Scientist: This site mixes exposed hydrophobic side chains with charged ones, so a binder has to cover greasy surface without stranding charges away from water. The target is a polymerase nucleotidyl transferase domain-containing protein from Pseudomonadota, and the design is an 84-residue minibinder.

Target: MKPSLLLQSRKKEILAVFGKYPLICNPRVFGSVSRGDDTENSDIDLLVDAKTGTTLLDLGGLQEELQKLLGIKVDLLTPDDISAHFRDKVLTEAVAL

Starting binder: PSEVERRAAELLRRVSRPGVDADEFKREVLAFLRGIPPPEELSPGELRALIELLRAFESVAERKGAPAGLIEFVRKQYEEELAR

Here is the predicted structure of the unmutated complex.
């Protein structure tokens, strides 16, 4: 199943997982899913906002939990993970879950 | 080769080692990508070399089970510039 269809069909479960991480919010997709050219082999590229107090363990735990839920590789990033030059382009491409 | 090409090649060799897991791969590559030049600052030869290196990073990421989405995004930006 394409990641775009999987995200749509499991949206409630995904949001429930995010509920466990109250300092992590505003999930968006970028990459092939946001462009509409994802394939069955595509990763899910997620962009989130991390409020003050969020740890690397929080972000890693969320990424791992989403990968287990979806059975697809999930790349979880914050805007700060992206160089300033490419950040605006990623943010413009990103689409809200 | 340019400085960024040399640094990319050195990093690629280092992160390709079996002892580098997916989390370390992601951390090292994100740090490198923070300093990678914008496409418009690069010559066509530099763009071609970096595109090839970024493809190799994507292959290593797949082998390690590491995320490659930002790598792919940057590579596509370089490819778009080269095509102009």

Colleague: Nothing here is measured in a lab: every structure and outcome is a computed prediction.

Scientist: Do D23->S and G69->A give the binder better affinity than it starts with?

Colleague: Yes, better predicted affinity, so this becomes the working design. In binder helix 4, G69 only grazes the target's D45 and D75, whereas alanine rests against its F30 and D45. Position 23, in helix 2, makes no steady contact either way. The methyl may fill a small gap, though the changes aren't separated.

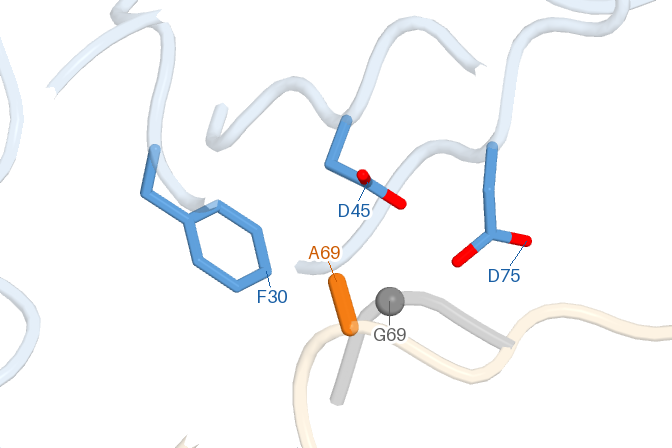
Binder change G69->A near F30, D45 and D75, with old side chains gray, new ones orange and target residues blue. Each close-up shows one of several predicted models, with close polar atoms joined by dashes; a bond that most other predictions lack is treated as absent in the text.

Scientist: Does the variant with V74->I and K76->M, both in helix 4, enhance binding?

Colleague: Yes, in the model, and both carry forward. Binder K76 puts a positive charge beside the target's R35, while methionine packs against that arginine, plausibly relieving repulsion. Isoleucine keeps valine's contact with target F86.

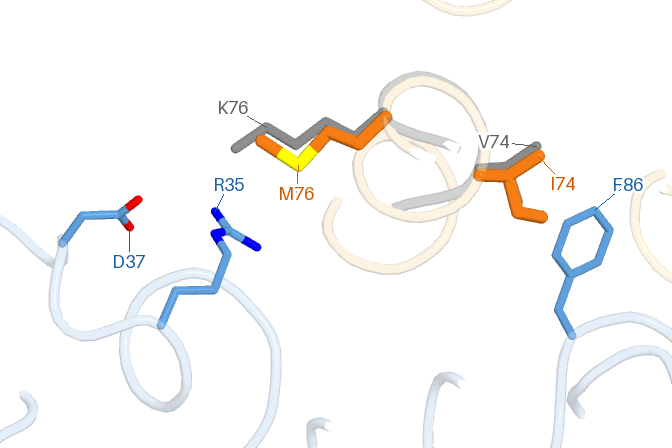
K76->M and V74->I with target R35 and F86.

Scientist: Before A69->N with I74->V goes on the order sheet, does it hurt binding?

Colleague: Yes, predicted binding suffers badly. Asparagine hydrogen-bonds to target D45 but gives up F30, and binder F73 loses target E93. Valine still meets F86, as in earlier designs, so I suspect the larger, polar residue at 69.

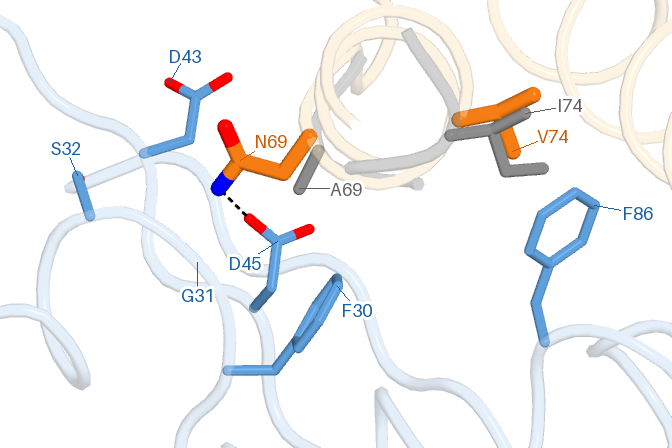
A69->N and I74->V with target F30, D45 and F86.

Scientist: Is it true that K26->D, I36->L, A69->L and F73->Y would leave binding unaffected?

Colleague: No, computed binding drops steeply, with no reliable placement of the binder. K26, in helix 2, normally forms a salt bridge with target D75, which aspartate could repel. Leucine might also crowd position 69, but no single change can be blamed.

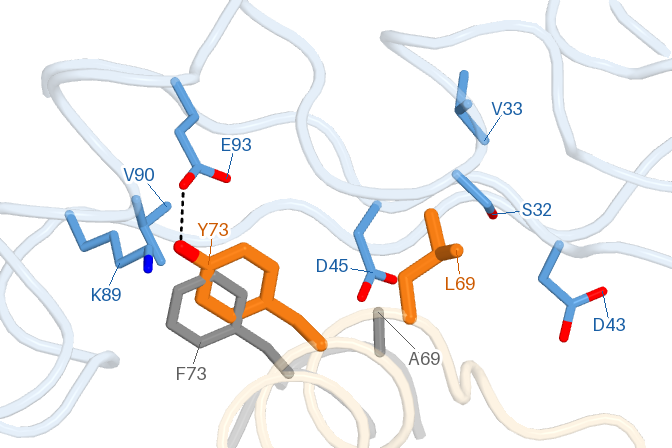
F73->Y and A69->L with target D45, K89, V90 and E93.

Scientist: Do L30->N and P38->W improve affinity over the working design?

Colleague: No, predicted affinity is much poorer. L30, in helix 2, lies against the target's L77 and D81; asparagine hardly reaches L77, and binder L70 loses target I82. In the loop, tryptophan keeps proline's contact with target H85 and adds a hydrogen bond, apparently too little to offset the lost hydrophobic cover.

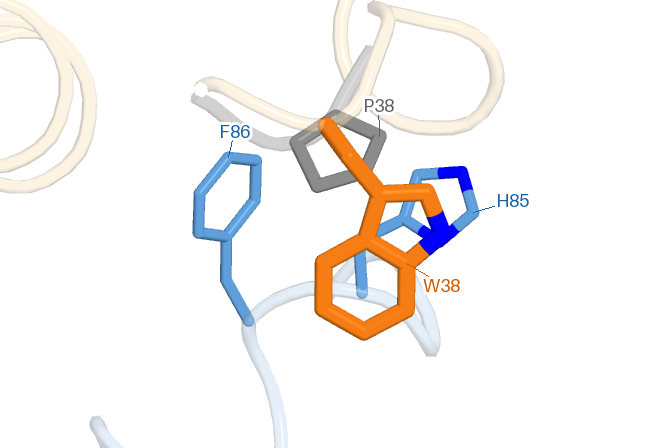
P38->W with target H85 and F86.

Scientist: Does combining P39->Y, P67->R, E72->D and Q77->I enhance binding?

Colleague: No, modelled binding falls sharply, and the arrangement becomes uncertain. In the working design, the loop prolines 39 and 67 touch target F86 and D75, E72 pairs with target R35, and Q77 hydrogen-bonds to target K89. Disturbing them together hides which matters.

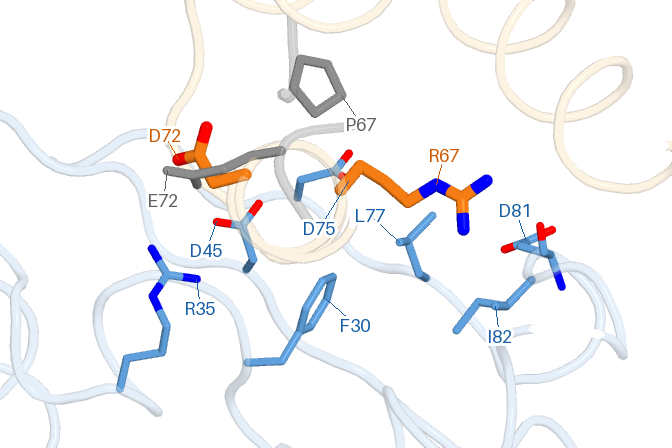
P67->R and E72->D, laid onto the earlier pose, with target R35, D45 and D75.

Scientist: Would P67->N with Q77->E hurt?

Colleague: Yes, binding is expected to suffer. Asparagine adds a hydrogen bond to target D45, and binder E77 and E80 both form salt bridges with target K89. But E77 also sits near the target's E93, and that repulsion may outweigh the gains.

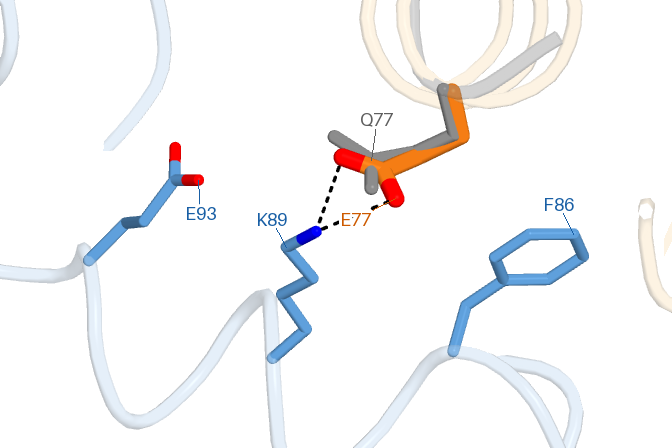
Q77->E with target F86, K89 and E93.

Scientist: Would K26->M and F73->M leave binding as it is?

Colleague: No, the prediction is a large drop, with no trustworthy docking. Methionine can't reproduce lysine's salt bridge to target D75 or its hydrogen bond to the L76 backbone. Nor does it offer the flat ring that F73 spreads across the target's F86, K89, V90 and E93. Either loss could matter.

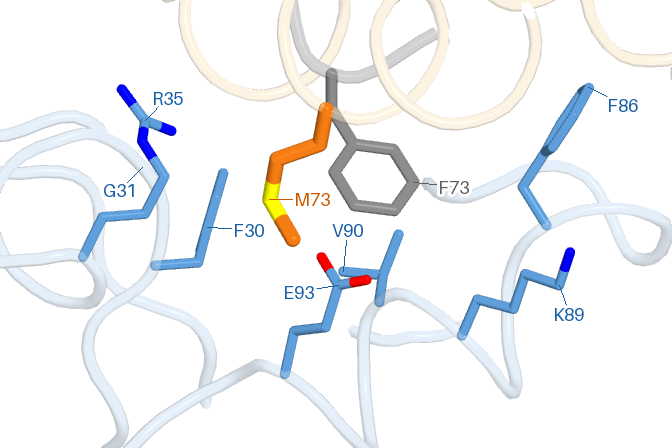
F73->M with target F86, K89, V90 and E93.

Scientist: Do K26->N and E72->V give better affinity?

Colleague: No, poorer predicted affinity. Asparagine makes no lasting contact, valine merely brushes target R35, and binder L30 loses target L77. The salt bridges to D75 and R35 both disappear, suggesting that these positions need charge and reach.

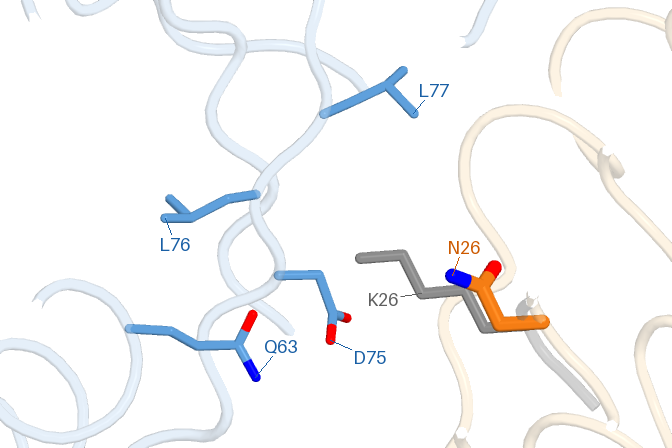
K26->N with target D75, L76 and L77.

Scientist: Does the variant with L30->Y, P37->Y, S43->D and A69->S bind more strongly?

Colleague: No, much more weakly in the model. Y30 keeps target L77 and hydrogen-bonds to D75, but leaves D81. Loop positions 37 and 43 make little or no contact either way. Serine at 69, like asparagine, hydrogen-bonds to target D45 and loses F30, which may be a poor exchange.

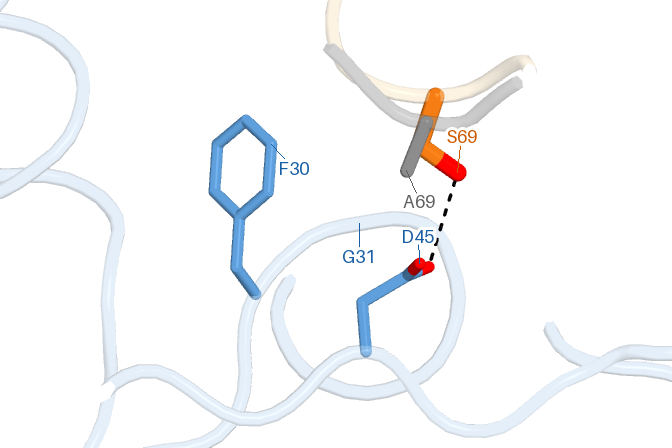
A69->S with target F30, G31 and D45.

Scientist: Before ordering I36->E, G65->A, L70->K and F73->I, should I expect harm?

Colleague: Yes, a severe predicted loss, with no dependable binding geometry. Binder I36 and L70 normally cover the target's F86 and I82, where charges would probably be costly to bury. The F73 ring goes too, and alanine may disturb the loop where G65's backbone hydrogen-bonds to target K73.

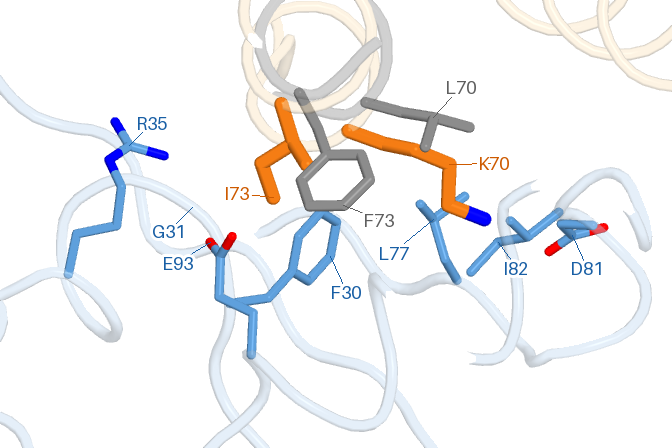
F73->I and L70->K, laid onto the earlier pose, with target F30, L77 and I82.

Scientist: Is binding unaffected by P38->G, G65->H, P67->E and F73->A?

Colleague: No, computed binding drops, and the binder shifts. Alanine scarcely touches the patch F73 covers, histidine loses the backbone bond to target K73, and E67 lands beside the like-charged target D45. Binder K26 switches to D45 and lets go of the L76 backbone. New polar contacts, including G38's backbone bond to target H85, apparently don't compensate.

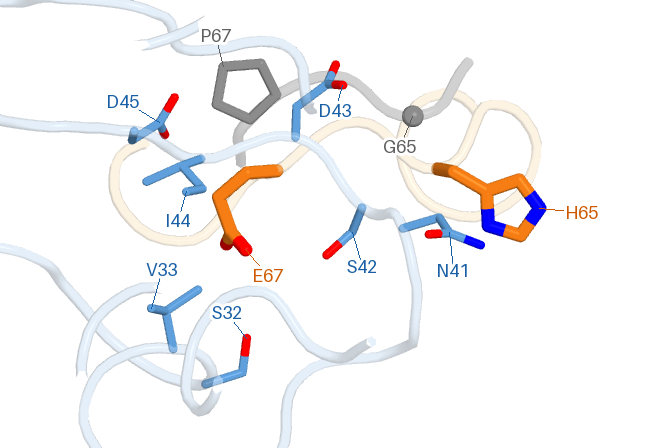
P67->E and G65->H, with the old binder laid onto the new pose, near target S42, D43 and D45.

Scientist: Do R34->L, I36->V, P67->G and A68->S improve affinity?

Colleague: Yes, predicted affinity improves, making this the working design. In helix 2, R34 has a salt bridge with target D81 and a backbone hydrogen bond with S83; leucine instead packs against I82. V36 keeps target F86, G67 barely meets D75, and S68 makes no steady contact. Binder Q77 and E80 gain contacts with target K89. Extra hydrophobic cover is a plausible reason, but the changes share the credit.

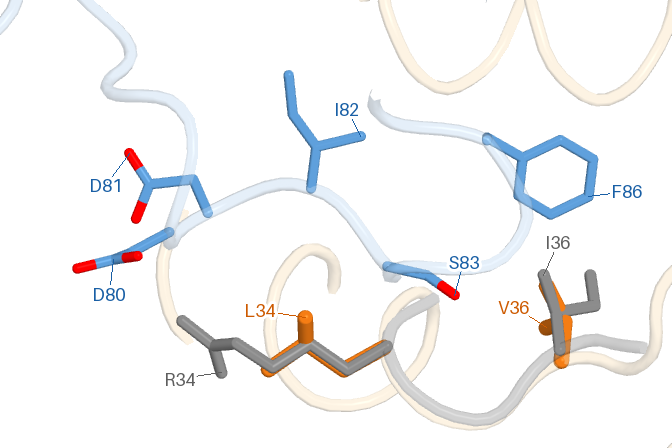
R34->L and I36->V with target D81, I82, S83 and F86.

Scientist: Does L34->G with F73->W enhance binding?

Colleague: No, it reduces modelled binding. Tryptophan keeps phenylalanine's contacts with the target's F30, F86, K89 and V90, and adds a hydrogen bond to E93. Glycine, though, abandons target I82 and may loosen the helix, so tryptophan itself isn't necessarily harmful.

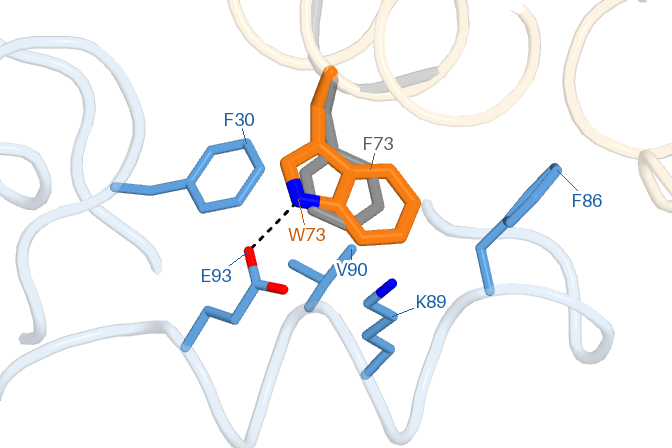
F73->W with target F30, F86, K89, V90 and E93.

Scientist: Would ordering L34->R with E72->R cost us binding?

Colleague: Yes, a great deal, by prediction. The restored arginine leaves target I82 without regaining its salt bridge to D81. R72 loses the pairing with target R35, which it would tend to repel, and binder E80 loses target K89. Since earlier working designs tolerate R34, the charge reversal may matter more.

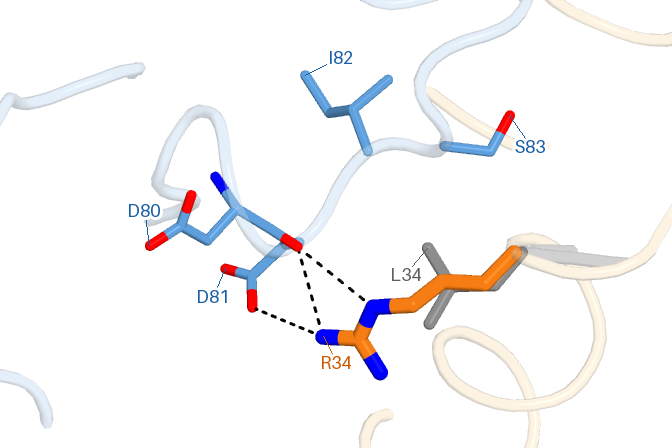
L34->R with target D80, D81, I82 and S83.

Scientist: Is it true that A66->W and L70->K would make no difference?

Colleague: No, predicted binding plunges, and no convincing complex emerges. Binder A66, in a loop, only skims the target's D43 and K73, so tryptophan's effect is unclear. Lysine again replaces the leucine against target I82, consistent with a cost for burying charge, although it never appears alone.

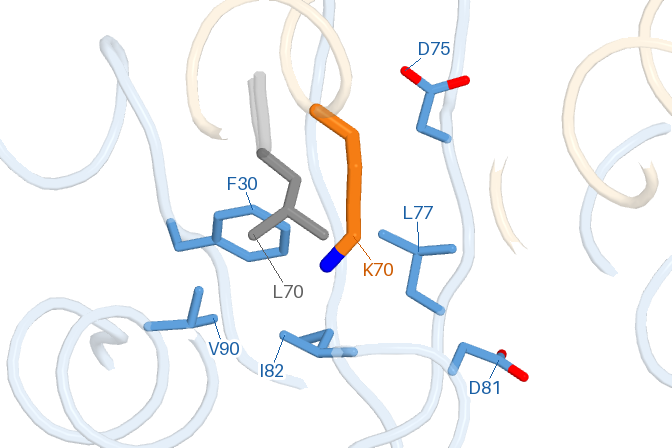
L70->K with target L77, D81 and I82.

Scientist: Which design is best overall?

Colleague: The one carrying D23->S, R34->L, I36->V, P67->G, A68->S, G69->A, V74->I and K76->M. Its modelled interface is confident, and its predicted binding is far better than the starting binder's.

Final binder: PSEVERRAAELLRRVSRPGVDASEFKREVLAFLLGVPPPEELSPGELRALIELLRAFESVAERKGAGSALIEFIRMQYEEELAR

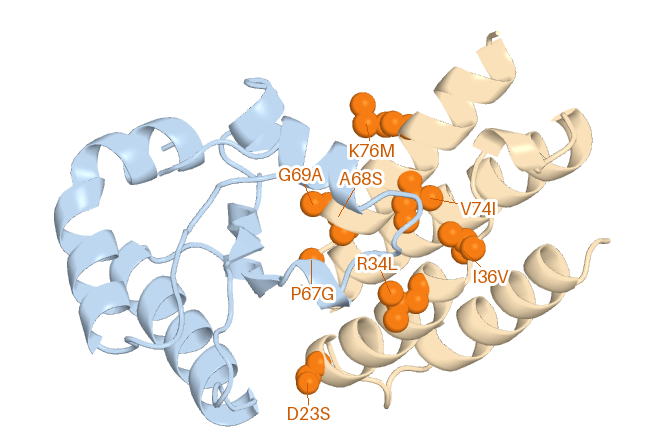
The whole final complex, with the target pale blue, the binder pale orange and changed side chains as orange spheres.

Scientist: So what does this target want from a binder?

Colleague: The predictions favor a hydrophobic center: leucines at binder 30, 34 and 70 over the target's L77 and I82, and V36, P39 and I74 around its F86. They favor an aromatic ring at 73, a small alanine at 69 against target F30, and uncharged methionine at 76 beside target R35. Around that, binder K26 pairs with target D75 and the L76 backbone, E72 with R35, and Q77 and E80 with K89.

They argue against burying charges on the hydrophobic patch, placing like charges near the target's R35, D45, D75 or E93, and trading nonpolar packing for an extra hydrogen bond. Because the changes come in groups, each preference remains an inference.